Reading mutations in a minibinder against an HTH arsR-type domain-containing protein

The target is an HTH arsR-type domain-containing protein, with this sequence: MICMKQVDIFKALSNEARLQILEWLKEPDLHFTPHEGIDMNKTGVCVSQITEKLKMTQSTASHYLSMLLQAGLIKAERIGKFTYYKRNEDAINGIAEFLKQKK

The starting minibinder has this sequence: NYRTPETLAESREGDEEAEAAFAVVVEAARTGEGDPRELERAYAVLERRIRAFRRRVVPLDRELRELALASYDVFERMLEEFRRRMAQ

The two are predicted to dock like this:
Amino acid sequence: MICMKQVDIFKALSNEARLQILEWLKEPDLHFTPHEGIDMNKTGVCVSQITEKLKMTQSTASHYLSMLLQAGLIKAERIGKFTYYKRNEDAINGIAEFLKQKK
Amino acid sequence: NYRTPETLAESREGDEEAEAAFAVVVEAARTGEGDPRELERAYAVLERRIRAFRRRVVPLDRELRELALASYDVFERMLEEFRRRMAQ
């Protein structure tokens, strides 16, 4: 029986746009400029910047980001009225190891 | 780069189909029931997509690539188990 966490991760990683987001967030300096002076590596990239780069509606982009959050692959931080996203590298490594053991 | 406009458009066009197929598989897993023909069609869609995505993740950073491949392996075990049951 597959558990729901494995399902969330599989869903998150079987979509082109969500993989693009993860690609960009690995090296945000190559793809974005800091929003409001916020450090993109420490805190993250603003949702509006990700939406613009995806060229999708904000509703769709937000939905994709929520799926990545649910799978634990990114972290969110709210500063003022803005939300910033970064990759969750510790979780990515830990989940990969967990999945190998659950064979 | 590894991708062209045509490849990106094709992948995004398939996203909605894959999401629908996934909903079928998840519901069957949740309930323990499902229409075998509907499940077979859903798994076929997901199998095709995973085959493409195994290639798509090759240029990603090592950690994300390893996670994606491990996740796709879980799916393939689900598919193999489903096919084994249908062969009975």

Every structure and every effect on binding described here is predicted by computation, not measured.

What happens when the binder takes F53M/R56Q/L64K? The mutant scores level with the start, which stays the best design so far. M53 keeps target S14 and N15 but gives up E16 and L19, Q56 loses the salt bridges to target E16 and E23, and K64 meets target E23 instead of L22 and R87. The binder also shifts, and new contacts from its first helix, including a salt bridge from D15 to target R18, may offset the losses.

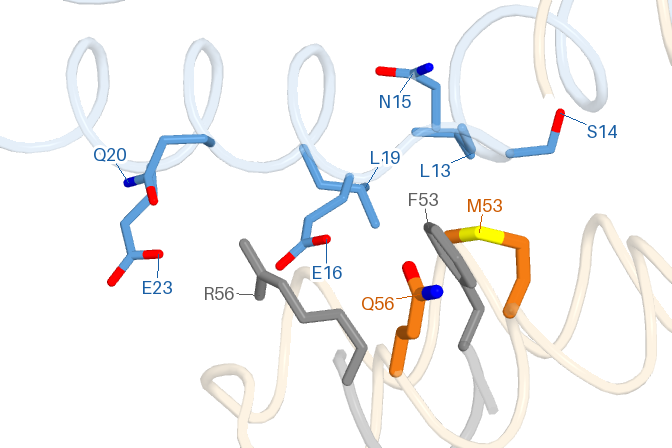
F53M and R56Q near target S14, E16, L19 and E23, with old side chains gray, new ones orange and target residues blue. Throughout, dashed lines are the polar contacts of just the one model drawn; a bond that most other predictions lack is treated as absent in the text.

Does L8R, a charge on the binder's first helix, make a difference? It is computed to be neutral and is not kept. Leucine only grazes target E16 and Q20, and arginine finds no lasting partner, so little appears to be at stake.

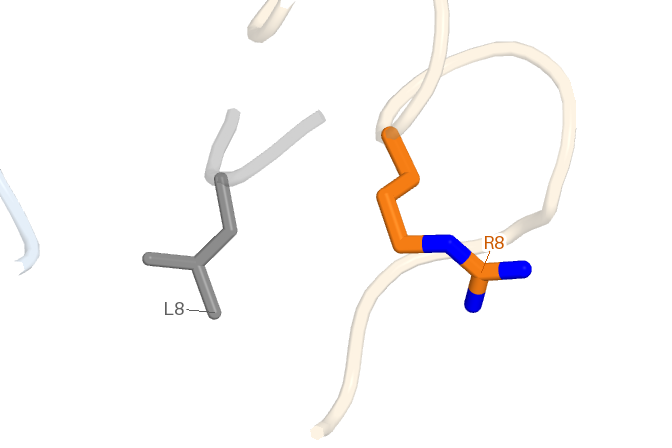
L8R, with the old binder overlaid on the new pose and no target residue near enough to draw.

How does A52R fare in the second helix? It is computed to be favorable, and the mutant becomes the best design so far. Neither alanine nor arginine holds a steady contact here, so direct contacts do not explain the gain. The effect may be indirect: binder L8 now meets target M56, binder D15 pairs with target R18, and binder F75 reaches target V7.

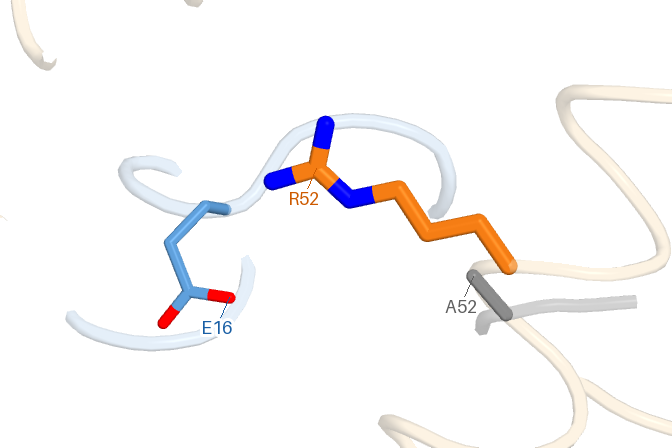
A52R beside target E16.

What if the same position changes again, with R52H? The mutant scores about even with the best design so far, and R52 stays. Histidine brushes target E16, while target E23 exchanges a salt bridge with binder R56 for one with binder R3. Since histidine is mostly uncharged, the advantage over alanine probably does not require a full positive charge.

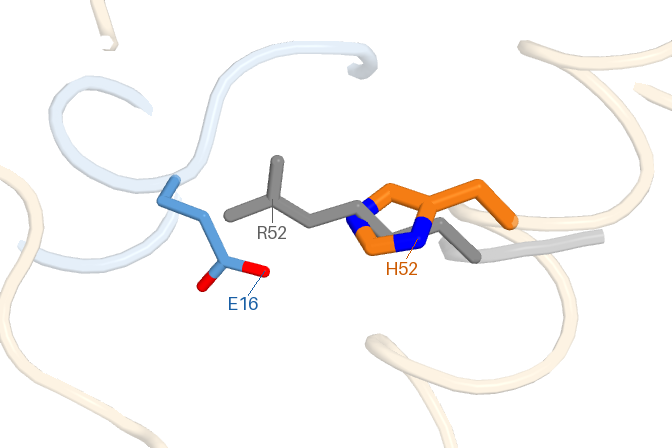
R52H beside target E16.

What does the bulk of L64W do in the third helix? Its computed effect is negligible, so leucine remains. Tryptophan retains target L22 and R87, extends to L73 and I92, and hydrogen-bonds to E89. Meanwhile binder R56 and E66 lose their salt bridges to target E23 and K100, which may cancel the value of the wider contact.

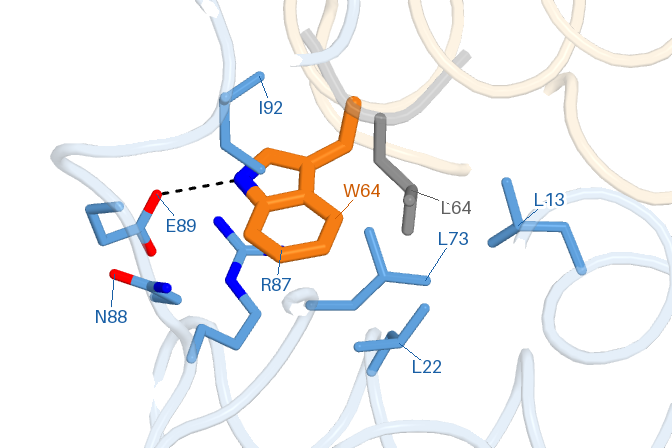
L64W among target L22, L73, R87, E89 and I92.

Would V74Y, farther along that helix, change the picture? It scores alongside the best design so far and is set aside. Valine just reaches target Q6 and L99, whereas tyrosine rests against both and against K102. There is room for a ring, but filling it brings no predicted benefit.

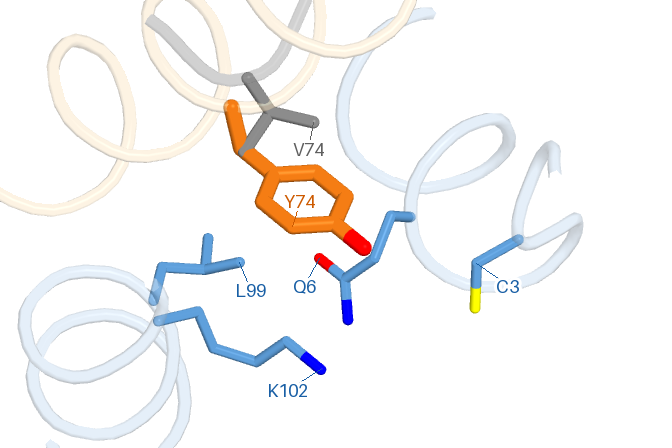
V74Y near target Q6, L99 and K102.

How do E19M/F22I/F53M behave together? This mutant scores above the best design so far and replaces it, with R52 carried along. In the first helix, M19 stays against target K11 without glutamate's salt bridge, and I22 keeps target F10 and K11 while releasing V7. In the second, M53 covers target S14, N15, E16 and L19, as phenylalanine does. Binder V26 and A29 newly reach target M4 and I2, and binder R49 pairs with target E16, though some contacts elsewhere lapse. Replacing rigid rings with slimmer side chains may let the helices settle closer, but no single mutation can be credited.

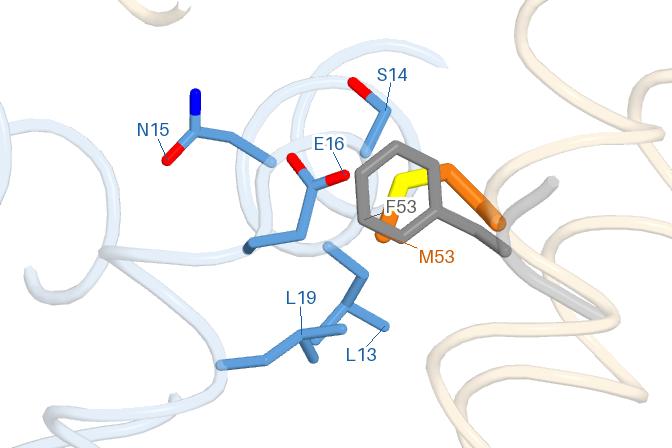
F53M against target S14, N15, E16 and L19.

What comes of making position 74 polar, with V74N? The change is computed to be neutral, and valine stays. Valine now lies against target Q6 and L99; asparagine keeps L99 and hydrogen-bonds to Q6. With both a polar and a nonpolar neighbor, this site seems to accept either kind of side chain.

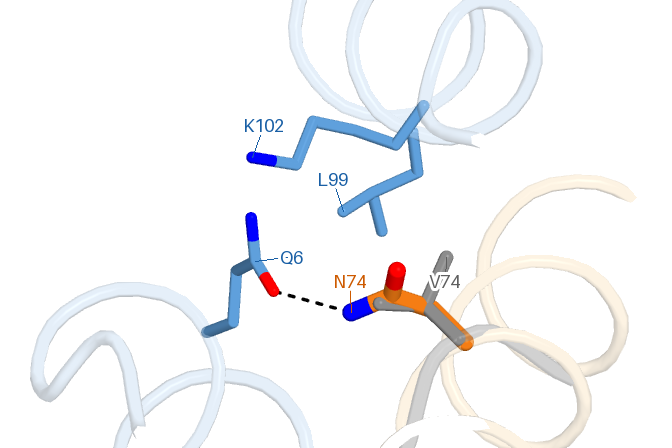
V74N near target Q6, L99 and K102.

Does Y2L matter, in the binder's opening loop? The mutant scores much the same as the best design so far and is not adopted. Tyrosine has no stable partner, while leucine leans on target E16. A nonpolar group cannot complement that residue's charge, which may be why the contact adds little.

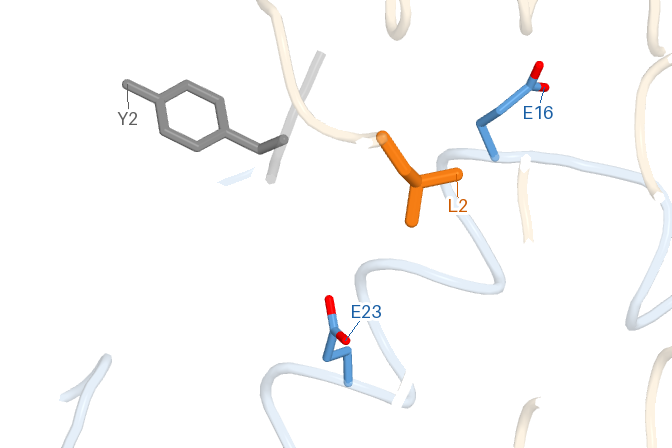
Y2L near target E16 and E23, with the old binder overlaid on the new pose.

What follows from P5E/I50Y/F75I, a mutation in each helix? The set is computed to be neutral, and none of it is kept. E5 has less contact with target K55 than proline does. Y50 leaves target F10 and only skims S14, while I75 maintains the contact with F10. New hydrogen bonds from binder E10 and D15 to target N15 may compensate for the thinner packing.

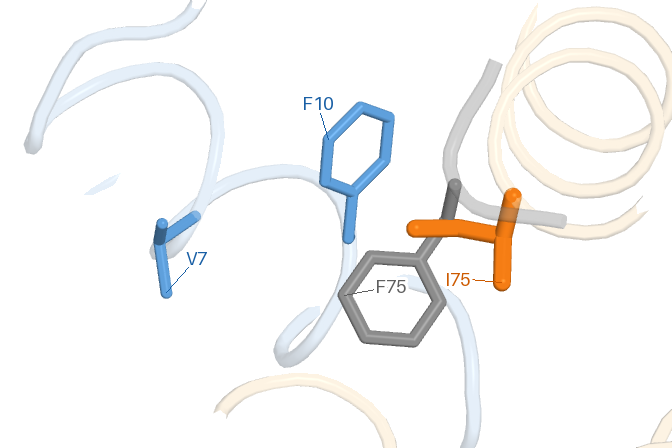
F75I beside target V7 and F10.

How does the third helix respond to E66W? The mutant scores on a par with the best design so far, leaving E66 in place. Glutamate forms a salt bridge with target K100, and tryptophan lies against the same lysine. Lysine offers both a charged tip and a hydrocarbon stem, so either partner is chemically plausible.

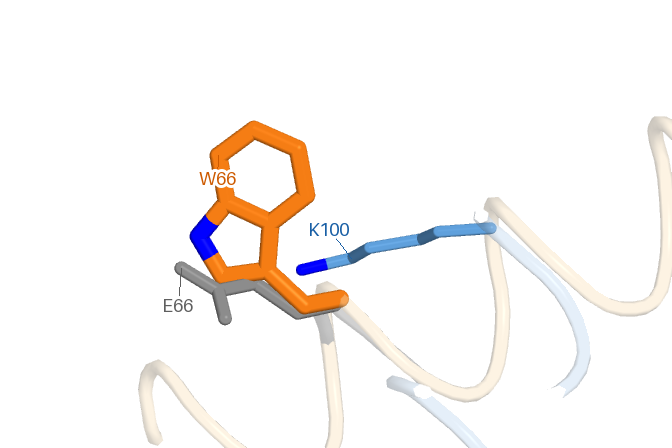
E66W beside target K100.

What is the effect of Y2H/R3L/R52Y? No clear change is computed, and the mutations are dropped. Position 2 stays clear of the target, L3 gains contact with target E16 and Q20, and Y52 hydrogen-bonds to E16 where R52 by now makes a salt bridge. Binder M53 loses target E16 and L19, so contacts seem to be redistributed with no net gain.

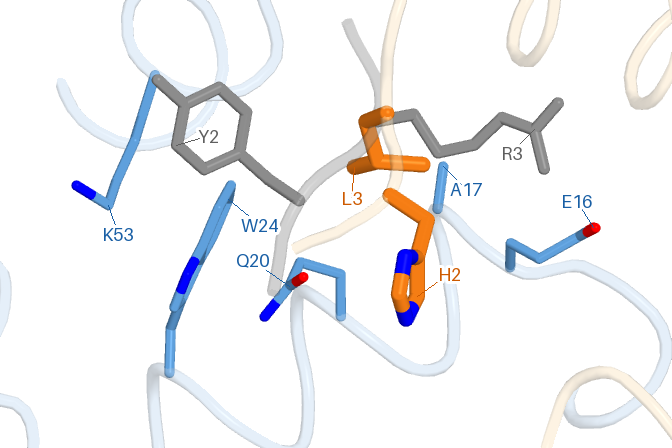
R3L and Y2H near target E16, A17, Q20 and W24.

Does removing a first-helix charge with R12Q have consequences? It is computed to be neutral, so arginine remains. Arginine sits at the fringe of target T60 and Y64, and glutamine makes similarly faint contact with these and with N15 and M56. The charge appears to contribute little here.

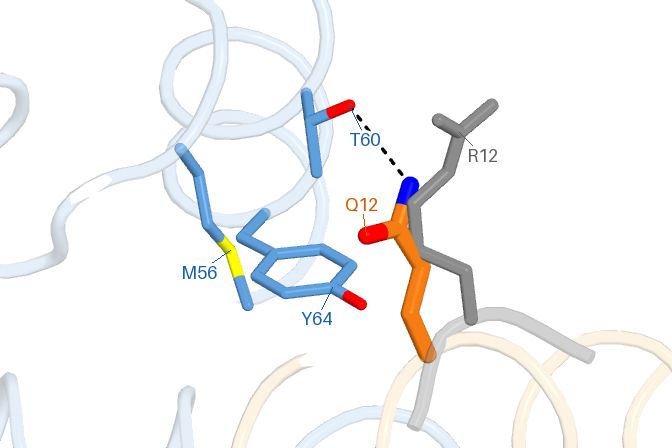
R12Q near target M56, T60 and Y64.

Where does R12W/M53K/V57W land? It scores far below the best design so far and is rejected. W12 meets target H63 in place of T60 and Y64, and W57 loses valine's light touch on target L19. K53 hydrogen-bonds to the backbone of target S14 but abandons N15, E16 and L19, while binder R49 and R52 lose their salt bridges to E16. A lysine among these arginines may disturb the second helix's fit, since it adds like charge and suits the nonpolar L19 poorly. The tryptophans could also be responsible, as the mutations are not separated.

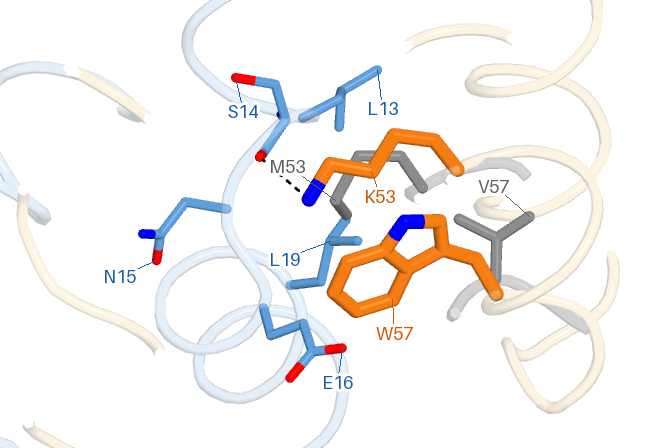
M53K and V57W near target S14, N15, E16 and L19.

What does M78Q do, late in the third helix? It scores level with the best design so far, and methionine is retained. Nonpolar contact with target I2 gives way to a hydrogen bond with target Q6, and binder S71 gains one to the backbone of target F10. The exchange appears to be roughly even.

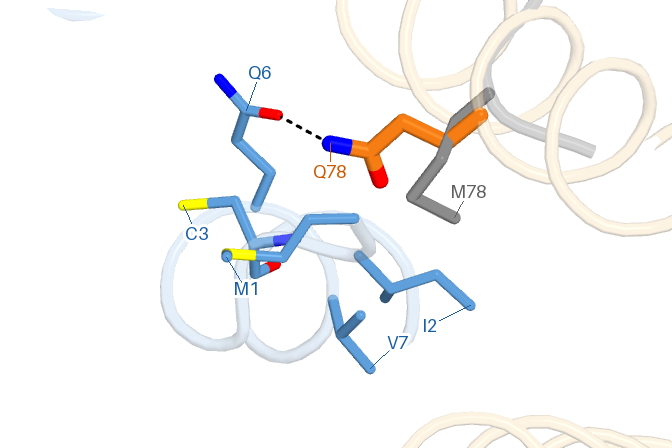
M78Q near target I2, Q6 and V7.

How does R12T/L67M/M78F compare? It is computed to be neutral and is not carried forward. T12 settles against target M56 in place of arginine's faint contacts. M67 occupies the same pocket as leucine, formed by target L13, L73, I92, I95 and A96, and F78 keeps target I2. Both of these swaps preserve nonpolar character, which probably explains their tolerance.

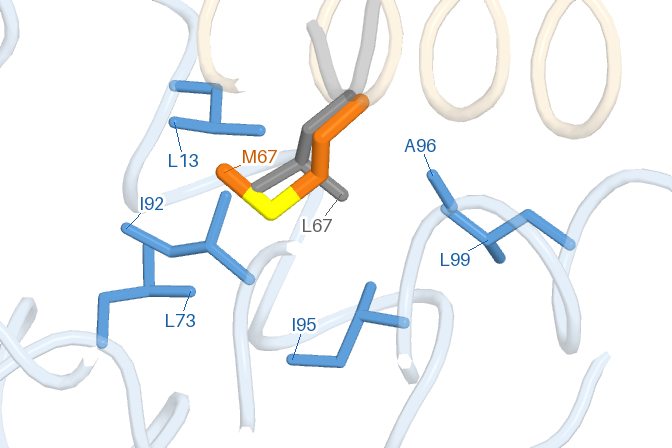
L67M among target L13, L73, I92, I95 and A96.

What does R3L do on its own? The mutant scores about even with the best design so far, so R3 stays. Leucine again finds target E16 and Q20, where arginine has no lasting contact. However, binder M53 leaves target L19, and binder D61 and E66 lose their salt bridges to target R87 and K100, possibly balancing the gain.

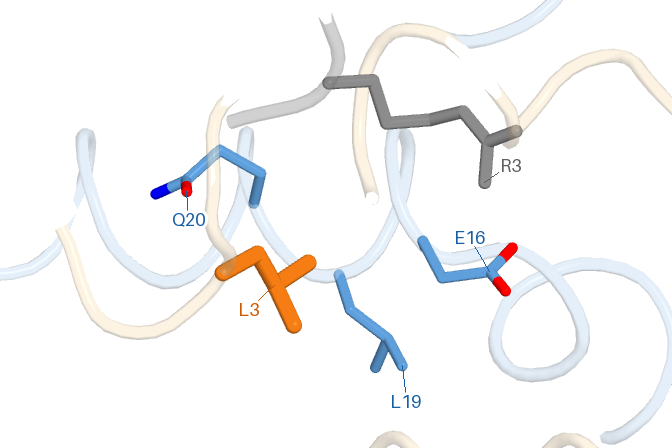
R3L near target E16, L19 and Q20, with the old binder overlaid on the new pose.

How does the target's nonpolar pocket receive L67Y? The computed effect is again neutral, and leucine is kept. Tyrosine holds target L13, L73 and I92, and trades I95 and A96 for I9. The pocket seems to accommodate several large, mostly nonpolar shapes without a clear preference.

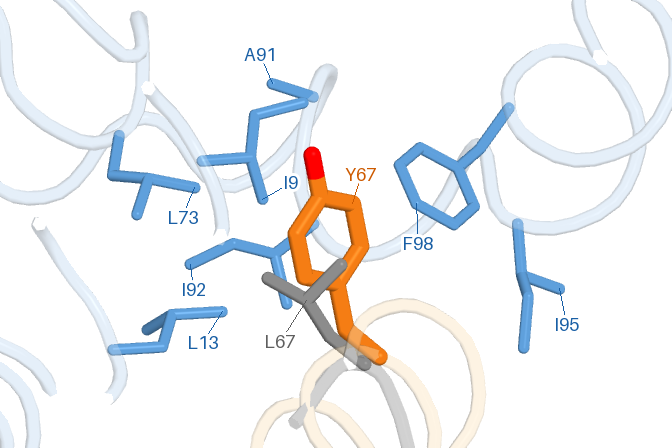
L67Y among target I9, L13, L73, I92 and I95.

What about a ring on the first helix, with L8F? It scores no differently from the best design so far and is left out. Leucine is barely within reach of target M56, while phenylalanine spreads across target A17, Q20, L54 and M56. As arginine is also neutral here, this position seems to have little influence on predicted binding.

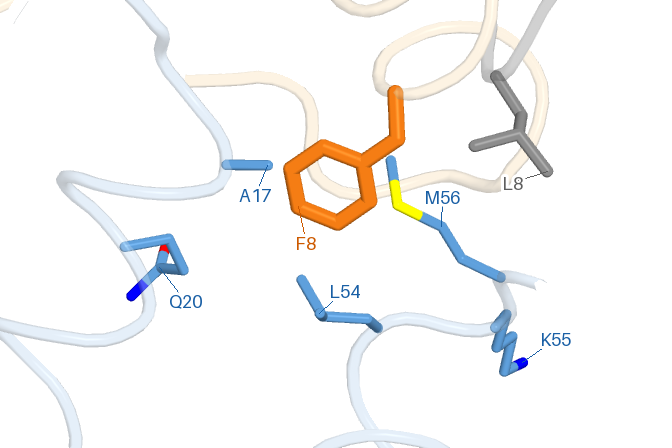
L8F among target A17, Q20, L54 and M56.

The best design overall carries E19M/F22I/A52R/F53M and scores far above the start, with a confidently predicted interface. Its sequence is: NYRTPETLAESREGDEEAMAAIAVVVEAARTGEGDPRELERAYAVLERRIRRMRRRVVPLDRELRELALASYDVFERMLEEFRRRMAQ

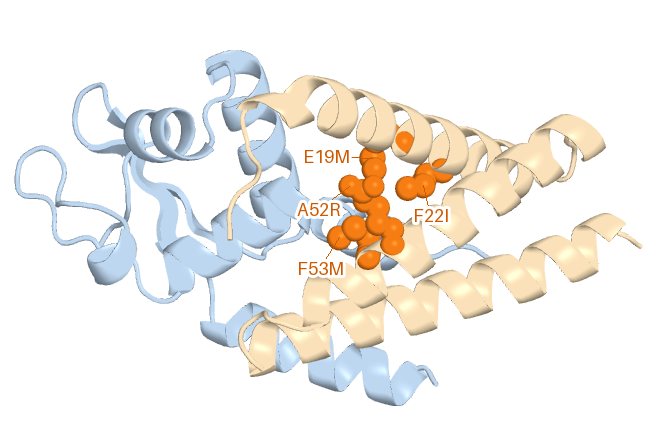
The final complex, with the target pale blue, the binder pale orange and the side chains of E19M/F22I/A52R/F53M as orange spheres.

For this target, the predictions favor a broad nonpolar face with charged partners around it. Binder I22, I50, Y72 and F75 gather around target F10, and Y72 also hydrogen-bonds to the backbone of target L13. Binder L67 fills the pocket lined by target L13, L73 and I92, where methionine and tyrosine are also tolerated. Binder V26, A29 and M78 extend the nonpolar surface to target I2 and M4. Methionines at binder positions 19 and 53 with isoleucine at 22 are favored as a set, covering target F10, K11 and the patch from S14 to L19.

At the rim, binder R49, R52 and R56 pair with target E16. Position 52 favors arginine over alanine, although variants with histidine or tyrosine do about as well. The binder's acidic D15, D61, E63 and E66 meet target R18, R87, K26 and K100, respectively, but individual salt bridges can be traded without a predicted cost.

The predictions give no reward for extra bulk alone at binder positions 8, 64, 66 or 74, even where it widens the contact. What they argue against most is lysine at 53 combined with tryptophans at 12 and 57, which strips the second helix of much of its modelled hold on target E16 and L19.